Designing a minibinder against Coenzyme PQQ synthesis D

A phenylalanine on a target helix marked the hydrophobic heart of the site, with leucines nearby, an open strand edge on one side and a group of arginines on the other. The target was Coenzyme PQQ synthesis D from Desulfovibrionaceae, possibly a single domain of it, and the binder was a 92-residue miniprotein. All structures and binding effects described here came from a prediction model, and none from a laboratory experiment.

Target sequence: MKLFKKKTKIAAPADRHAALAFVPVIPEGIRQSHETGGCVRLHYAAAPGRLAALVRGAAPVPRTLELDELGTAVWMLIDGRRPVSGIAQALAQRYKLHQSEAELSVSAFLRQLGRRGLIVLREP

Starting binder sequence: MKKKERKKLKVRIFPADDPDLSAEFDGISPEEALEIARRFEKFYGGPIKEEDPDDASKYESRNYRFIVEKDGEEREFDFEEFKEYILERLKQ

Predicted starting complex, target first:
């Protein structure tokens, strides 16, 4: 039961389009395995939390990330040559999605991976 | 009689923690809007199935926000509010 309000500012579309031109790259040291059923599991090292750092120092902590079917499909499209927009286009075609839907979902997922150090975005 | 015109929506979707990542859907039906929103709630908000249980941040679900634009005004919803809004539109 919310009333309509005046429009709020939202990030400029040009900034989103510029990010779509970047090329995701998988850095060295990322290992992957396939679960039964084909979904990907990623193995990486992350900075420890503050409590773990007090006990173990600054040593990296092993982490495991499981991807679902869609996350696996995106991961498999990361080839170090294809821009984010190309990954989104392939996903939209494969899964019959709106182009904008694919662009948002891929971009959001890649930012989750980037925060974890699982990819780096390179300018074209 | 403006019922057919009222079936089309202009919606922007973005994750609450990344508002510069947005998608705009202009001229979609309420049925399409609901399907898209459900995909964002189930698939795109959680393409990561499991992470280290010691990392409290991994269990934050991505909270997608839905903005309906109408006549130069906006109304923002979370998923459940948006679903209710769309279901009411479908009853009309």
């Amino acid at each position: 039961m919310k009333l309509f309000k005046k429009k709020t500012k939202i990030a400029a579309p040009a900034d989103r389009h510029a990010a779509l031109a970047f090329v995701p790259v998988i850095p060295e040291g990322i290992r992957q395995s396939h679960e039964t059923g084909g979904c990907v599991r990623l193995h990486y090292a992350a900075a420890p939390g503050r409590l773990a750092a007090l006990v173990r120092g600054a040593a990296p902590v092993p982490r495991t990330l499981e991807l679902d079917e869609l996350g696996t499909a995106v991961w498999m499209l990361i080839d170090g040559r294809r821009p984010v927009s190309g990954i989104a286009q392939a996903l939209a075609q494969r899964y019959k999605l709106h182009q904008s839907e694919a662009e948002l979902s891929v971009s959001a997922f890649l930012r989750q991976l980037g925060r974890r150090g699982l990819i780096v975005l390179r300018e074209p | 009689m403006k019922k057919k015109e009222r079936k089309k929506l202009k919606v922007r979707i973005f994750p609450a923690d990344d508002p510069d990542l947005s998608a705009e859907f202009d001229g979609i039906s309420p049925e399409e809007a609901l399907e898209i929103a459900r995909r964002f709630e189930k698939f795109y908000g959680g393409p990561i199935k499991e992470e280290d249980p010691d990392d409290a941040s991994k269990y934050e679900s991505r909270n997608y926000r839905f903005i309906v634009e109408k006549d130069g005004e906006e109304r923002e919803f979370d998923f459940e509010e948006f679903k209710e809004y769309i279901l009411e539109r479908l009853k009309q």

Each step made one or more substitutions in the current lead, the best design up to that point, and was compared with it.

Step 1. Glu74 to Gln, in the binder's fourth strand, left predicted affinity essentially unchanged. The glutamate had made a backbone hydrogen bond to target Lys5 and rested against Lys7. Glutamine kept no stable contact, and the binder shifted. This attachment to the target's lysine-rich N-terminal tail therefore seemed to contribute little. The starting design remained the lead.

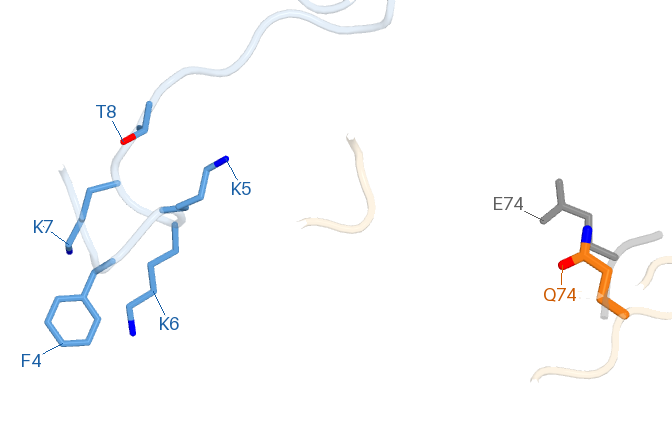
Glu74 to Gln beside target Lys5 and Lys7, with the old side chain in gray, the new one in orange and target residues in blue. Here and below, any dashes link polar atoms that lie close in one sampled model; the text follows the consensus of the predictions, so the two can differ.

Step 2. Leu21 to Ser was expected to reduce affinity sharply. This loop leucine had lain against Ser107, Ala108 and Arg111 on a target helix, and without it the complex could not be modelled reliably. A small polar side chain probably could not cover that surface, which suggested that the leucine was an anchor.

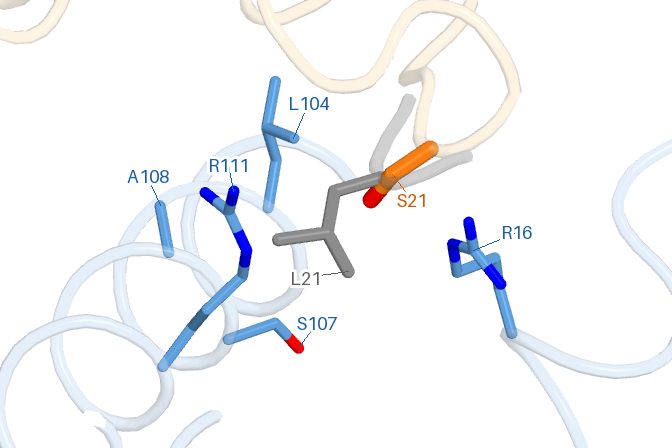
Leu21 to Ser, with target Leu104, Ser107, Ala108 and Arg111.

Step 3. Phe14 to Trp, Asp20 to Asn and Lys49 to Ala together gave a much poorer predicted binder. Phe14, in the first strand, had only grazed target Leu104. In the loops, Asp20 had formed a salt bridge with target Arg111, while Lys49 had bonded to the backbone of Glu66 and touched Asp68. Removing charges that complemented the target may have hurt, but no dependable binding arrangement emerged to show which loss mattered.

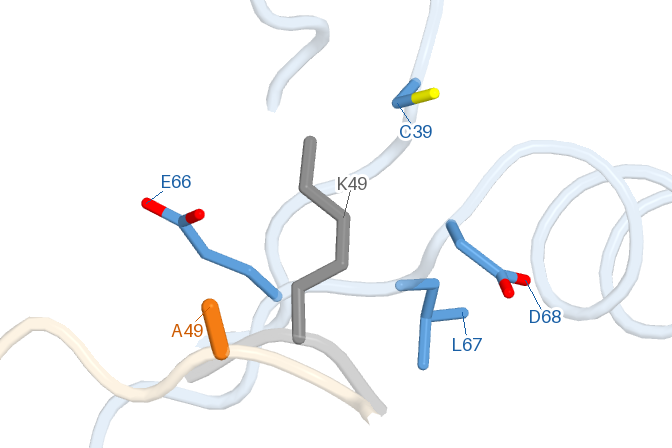
Lys49 to Ala near target Glu66, Leu67 and Asp68, with the variant overlaid on the earlier design's pose.

Step 4. Lys49 to Arg, Glu50 to Arg and Tyr64 to Ile were predicted to impair binding. Both loop arginines kept their backbone bonds to target Glu66, and Arg50 turned a clash of like charges with it into a salt bridge. However, Ile64 in the third strand lost the tyrosine's contact with target Leu104, and binder Tyr44 let go of target Leu70 and Glu101. These losses may have outweighed the better charge match.

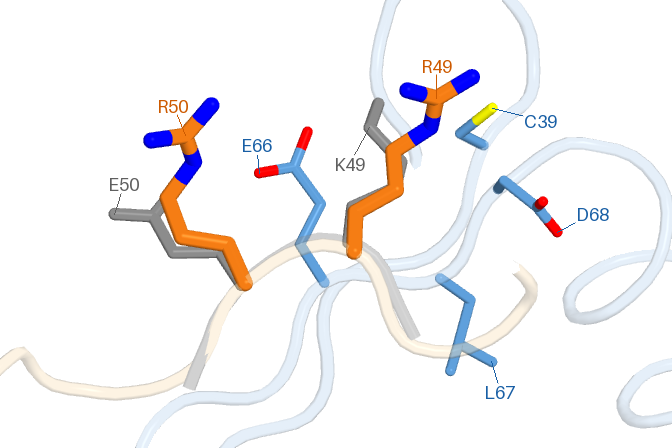
Lys49 to Arg and Glu50 to Arg, with target Glu66, Leu67 and Asp68.

Step 5. Pro47 to Phe was expected to enhance affinity. The proline, in the loop after the binder's first helix, had touched target Phe109 and made a backbone hydrogen bond with Asp68. Phenylalanine kept both and also reached Leu70, Gly71, Val74, Leu91 and Ser105. Its ring apparently filled a largely hydrophobic pocket that proline had left mostly empty. This variant became the current lead.

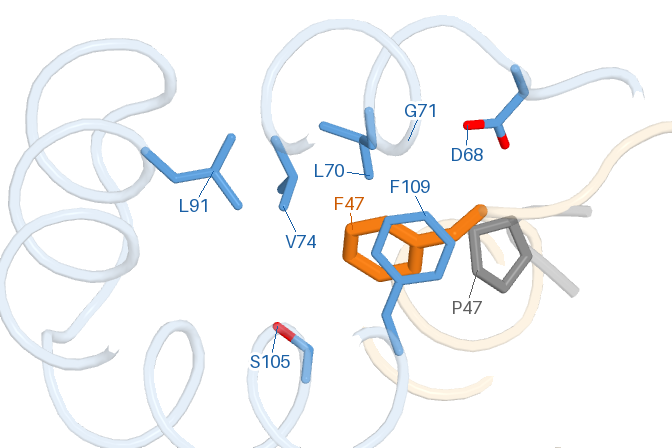
Pro47 to Phe among target Asp68, Leu70, Gly71, Val74, Leu91, Ser105 and Phe109.

Step 6. Pro15 to His, Phe47 to Met and Glu60 to Ile made a far poorer predicted binder. Methionine still touched target Leu70, Gly71 and Phe109, but lost the rest of the pocket and the backbone bond to Asp68. His15, in the first strand, loosened proline's contact with target Ala108, and loop residue 60 lost a faint touch on Gln112. The binder shifted, perhaps partly because a flexible chain filled the pocket less well than a ring.

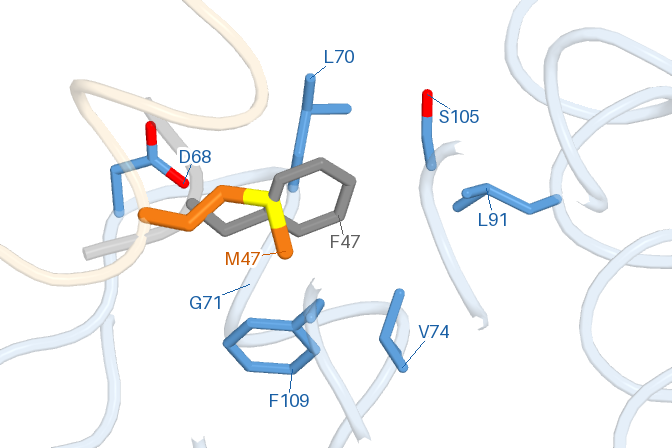
Phe47 to Met, with target Leu70, Gly71, Val74, Leu91 and Phe109.

Step 7. A large drop in affinity was predicted for Leu21 to Phe, Ser22 to Trp and Phe47 to His. Phe21 traded target Ala108 and Arg111 for Leu104, while its loop neighbour Trp22 kept the backbone bond to target Arg16. His47 touched only Asp68, and binder Glu50 lost its backbone pairing with target Glu66. The polar ring's absence from the hydrophobic pocket was a likely cause, although it was not tested alone.

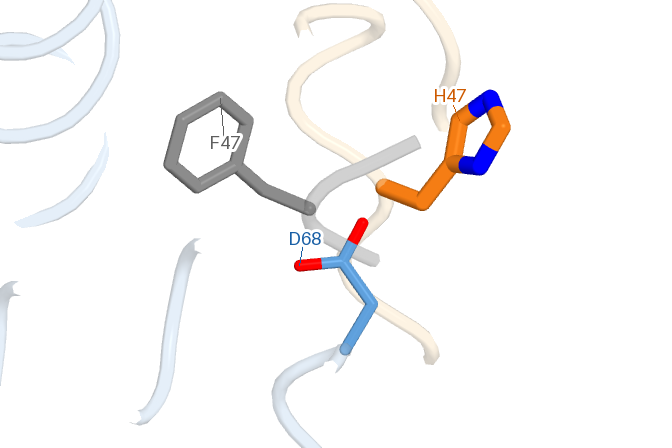
Phe47 to His beside target Asp68, with the old binder overlaid on the new pose.

Step 8. Arg12 to Lys, Arg62 to Lys and Glu76 to Arg were expected to reduce affinity. Of the two strand positions, 12 had merely brushed target Ile10 and 76 had no lasting contact. Loop residue Arg62 had rested on target Gln112, which lysine failed to do, perhaps for lack of arginine's broad, flat tip. The binder also moved, parting its Leu21 from target Arg111.

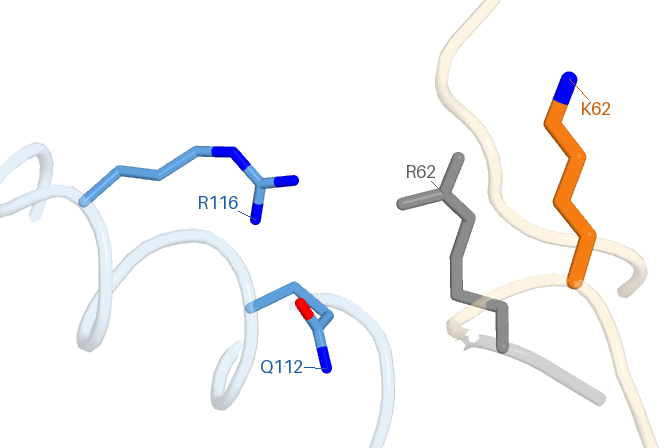
Arg62 to Lys, with target Gln112 and Arg116.

Step 9. Lys58 to Tyr, in the binder's second helix, was predicted to impair binding severely. The lysine had no persistent target contact, and tyrosine only skimmed target Arg116. Further away, binder Asp18 lost its salt bridge with target Arg115, and Leu21 lost its contact with Arg111. The local contacts did not explain so large an effect.

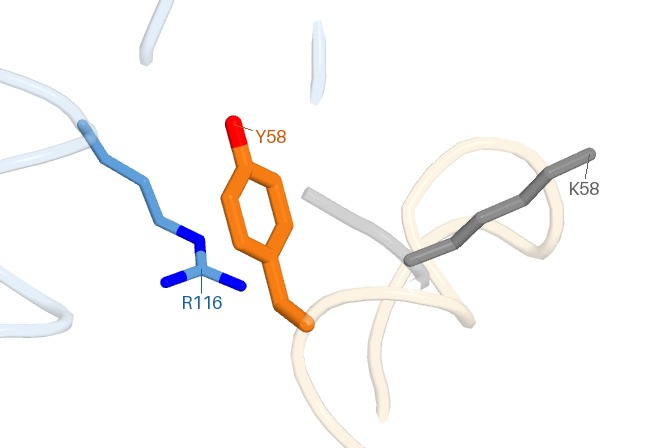
Lys58 to Tyr near target Arg116.

Step 10. With Arg39 to Tyr, in the first helix, the design was a much poorer predicted binder. Tyrosine lay against target Leu97 and Glu101 and bonded to the latter's backbone, but gave up the arginine's salt bridge with Glu101. Binder Phe40 also left target Leu104, and the same links to Arg111 and Arg115 broke as in step 9. The added packing seemed a poor substitute for a positive charge beside the glutamate.

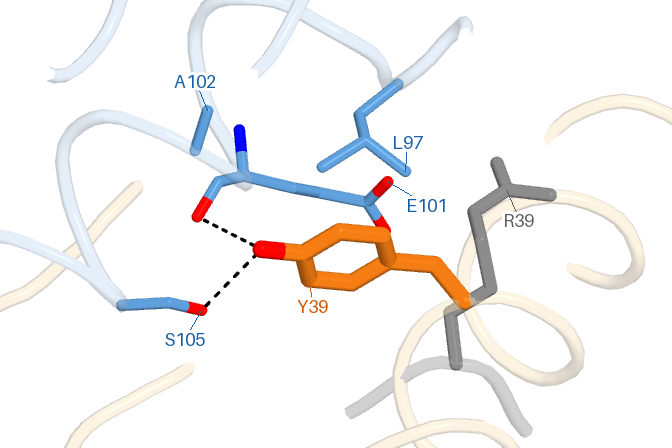
Arg39 to Tyr, with target Leu97, Glu101, Ala102 and Ser105.

Step 11. Ala23 to Ser, Asp52 to Pro and Glu60 to Ile were expected to reduce affinity greatly. Ser23, in the second strand, stayed on target Leu104 and added hydrogen bonds to Arg16 and the Ser100 backbone. Loop residue Pro52 lost the aspartate's contact with target Arg63 and its bond to the Thr64 backbone, and Ile60 again left Gln112. The binder shifted. Proline, with neither a charge nor a backbone NH, plausibly suited that polar strand badly.

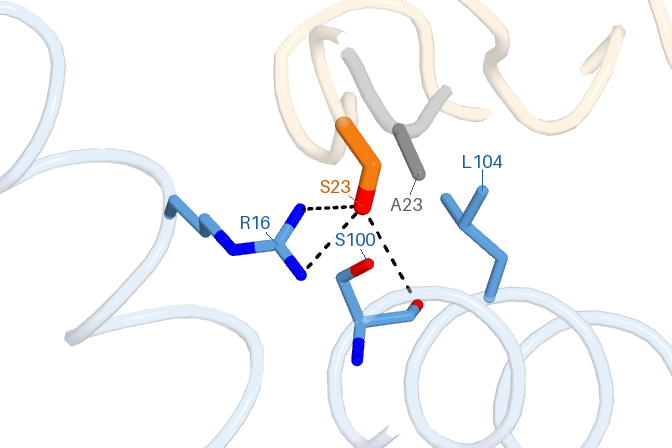
Ala23 to Ser, with target Arg16, Ser100 and Leu104.

Step 12. Ile36 to Val, Glu73 to Asp and Arg75 to Glu yielded a poorer predicted binder. Position 36, in the first helix, stayed only marginally in touch with target Glu101. In the fourth strand, Glu73 and Arg75 had between them covered target Leu3, Phe4 and Lys5, and their shorter replacements held none of these. Contact with this stretch of the tail may thus have counted for more than step 1 implied.

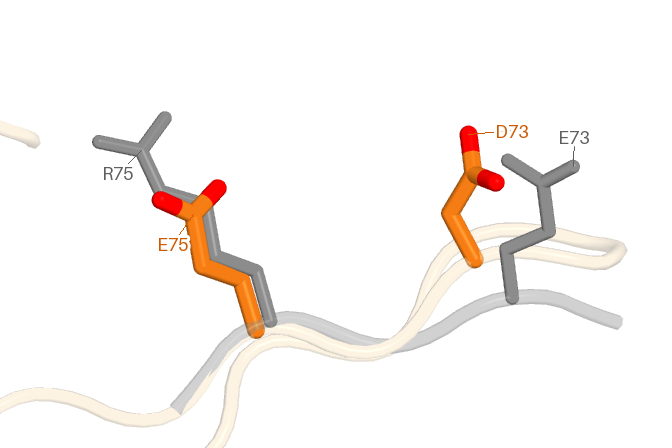
Glu73 to Asp and Arg75 to Glu, with the old binder overlaid on the new pose and no target residue near enough to draw.

Step 13. Leu21 to Phe, Phe47 to Tyr and Asp52 to Asn were predicted to impair binding. Tyr47 kept most of the pocket contacts and added a hydrogen bond to target Ser105, so it looked a reasonable fit. Phe21 again lost target Ala108 and Arg111, and neutral Asn52 only brushed Arg63 and Thr64. Those two changes were the likelier culprits, though none was isolated.

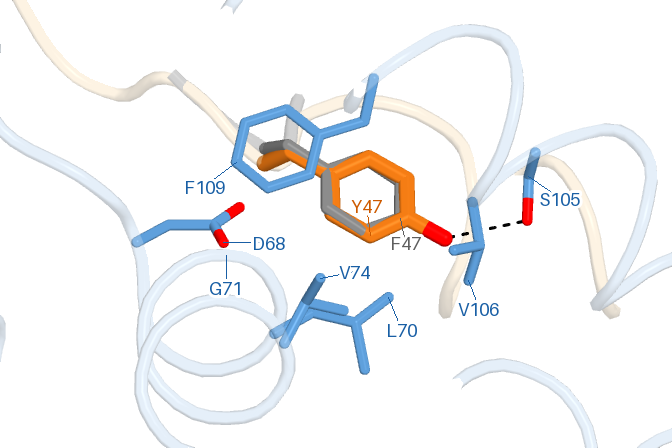
Phe47 to Tyr among target Asp68, Leu70, Gly71, Val74, Ser105 and Phe109.

Step 14. Ile36 to Leu, Tyr44 to Trp and Asp54 to Ala produced a better predicted binder. In the first helix, Trp44 preserved the tyrosine's contacts, including its hydrogen bond to target Glu101, and extended to Leu70, Leu91 and Ala102, while binder Phe47 gave up Leu91. Leu36 settled against target Glu101, and position 54, in the second helix, still only grazed Arg63. The larger ring probably helped by burying more hydrophobic surface, but credit could not be divided. All three were carried into the current lead.

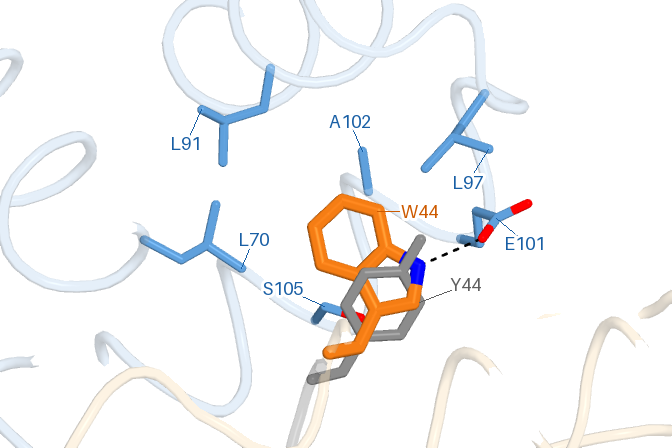
Tyr44 to Trp, with target Leu70, Leu91, Leu97, Glu101, Ala102 and Ser105.

Step 15. Affinity was expected to fall steeply with the loop substitutions Ser22 to Leu, Glu51 to Asp and Ser61 to Leu. Asp51 retained the contact with target Leu65 and the salt bridge with Arg116, and position 61 stayed clear of the target. Leu22 lost the backbone bond to target Arg16. The binder moved, its Glu24 pairing with target Lys9 and its Ile13 leaving Leu104, so the trouble possibly began around position 22.

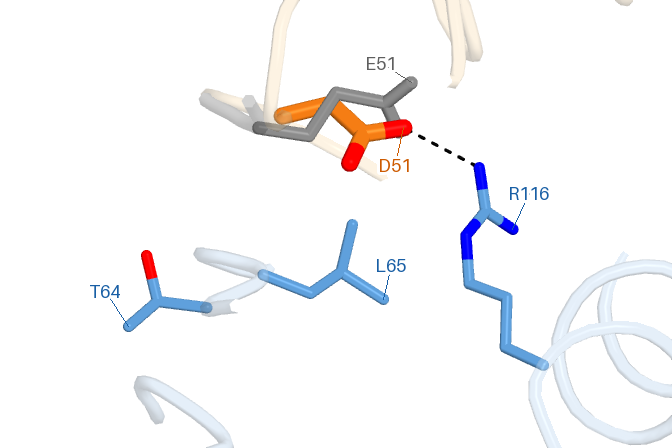
Glu51 to Asp, with target Thr64, Leu65 and Arg116.

Step 16. Glu50 to Asn, Asp55 to Glu and Ile67 to Val were predicted to improve binding. Asn50 gave up a salt bridge with target Arg41, but kept the backbone pairing with Glu66 and no longer set a negative charge beside it. The longer Glu55, in the second helix, lay along target Arg63 while preserving its salt bridge. Position 67, in the third strand, stayed out of contact. Less repulsion and closer packing may both have helped, and the variant became the current lead.

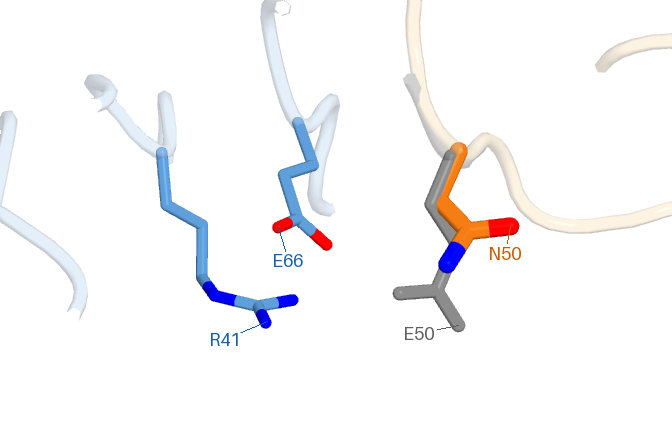
Glu50 to Asn, with target Arg41 and Glu66.

Step 17. Ile48 to Leu gave a poorer predicted binder. Both side chains sat against target Leu65 and Phe109, and the only contact lost was between binder Pro15 and target Ala108. The contacts offered little explanation, though isoleucine's branching near the backbone may have suited this extended loop.

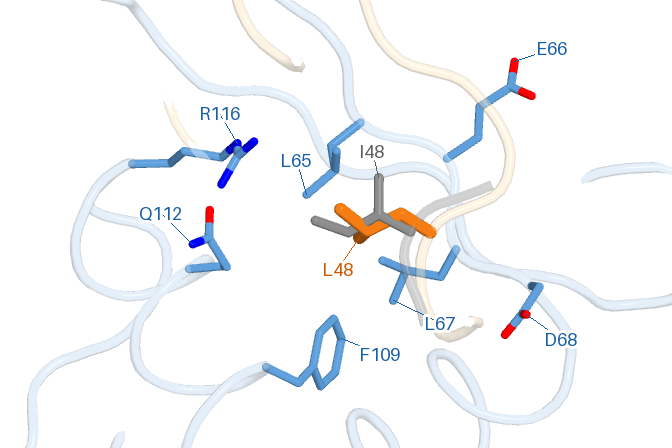
Ile48 to Leu, with target Leu65, Glu66, Phe109 and Gln112.

Step 18. Asp18 to Glu, Phe43 to Ile and Asp52 to Pro were predicted to impair binding heavily. Glu18, in a loop, kept the salt bridges with target Arg111 and Arg115. In the first helix, Phe43 had covered target Leu70, Tyr95 and Leu97, whereas isoleucine hardly reached Leu70. Pro52 abandoned the salt bridge with target Arg63. Either the uncovered hydrophobic patch or the missing charge could have been responsible.

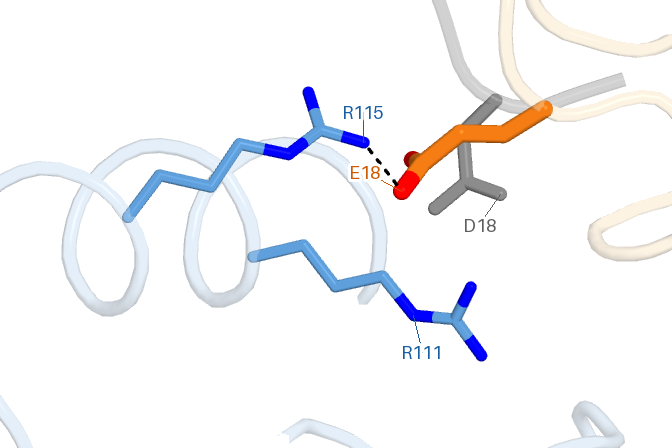
Asp18 to Glu, with target Arg111 and Arg115.

Step 19. Lys49 to Ser, Tyr64 to Leu and Glu76 to Met made a far poorer predicted binder. Ser49 kept the backbone pairing with target Glu66, but lost the salt bridge to it and the contacts with Leu67 and Asp68. Leu64 missed target Leu104, as isoleucine had, and Met76 lost a backbone bond to Lys2. The binder shifted, probably because several supports went at once.

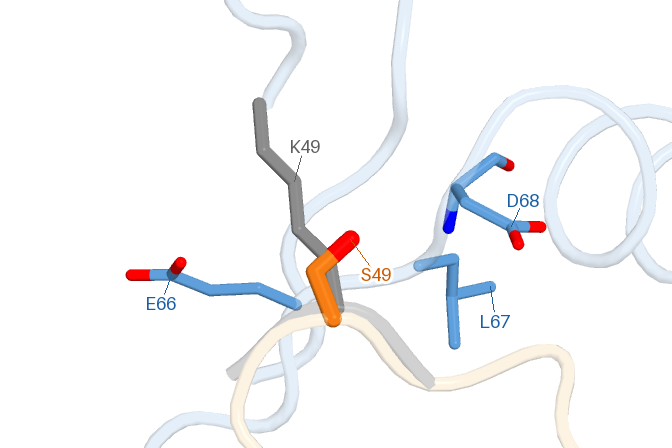
Lys49 to Ser, with target Glu66, Leu67 and Asp68.

The best design was the lead from step 16, a far better predicted binder than the start, with a confidently modelled interface. It carried Leu36, Trp44, Phe47, Asn50, Ala54, Glu55 and Val67.

Final binder sequence: MKKKERKKLKVRIFPADDPDLSAEFDGISPEEALELARRFEKFWGGFIKNEDPAEASKYESRNYRFVVEKDGEEREFDFEEFKEYILERLKQ

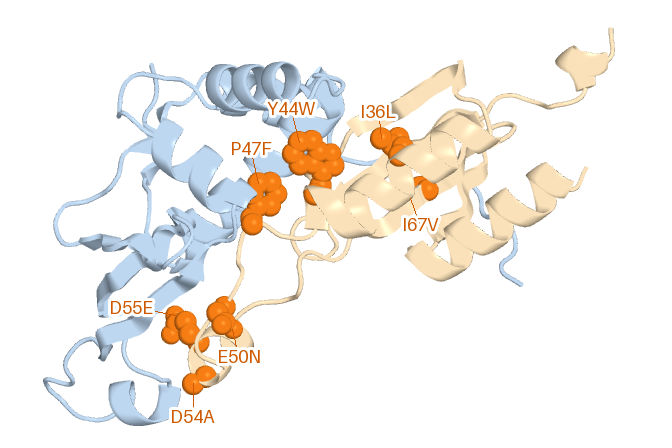
The whole final complex, with the target in pale blue, the binder in pale orange and side chains that differ from the start as orange spheres.

Overall, the predictions favored aromatic rings in the target's hydrophobic patch between Leu70, Leu97 and Phe109. The clearest case was binder Phe47, accompanied by Trp44, Phe43 and an isoleucine at 48. Along the target helix from Leu104 to Arg111, they favored leucine at binder position 21 and, less certainly, tyrosine at 64.

Around that core, the preferred design paired its backbone with target Glu66 and Asp68, using a positive residue at 49 and a neutral one at 50. It offered Arg39 to target Glu101, acids at 17 and 18 to Arg111 and Arg115, Glu51 to Arg116, and acids at 52 and 55 to Arg63. Long side chains at 73 and 75 covered the target's tail.

The predictions argued most directly against serine at binder position 21, tyrosine at 39 or 58, and leucine at 48. Methionine or histidine at 47, proline at 52, short side chains at 49 and aliphatic ones at 43 or 64 also looked best avoided, although these were only tried alongside other substitutions.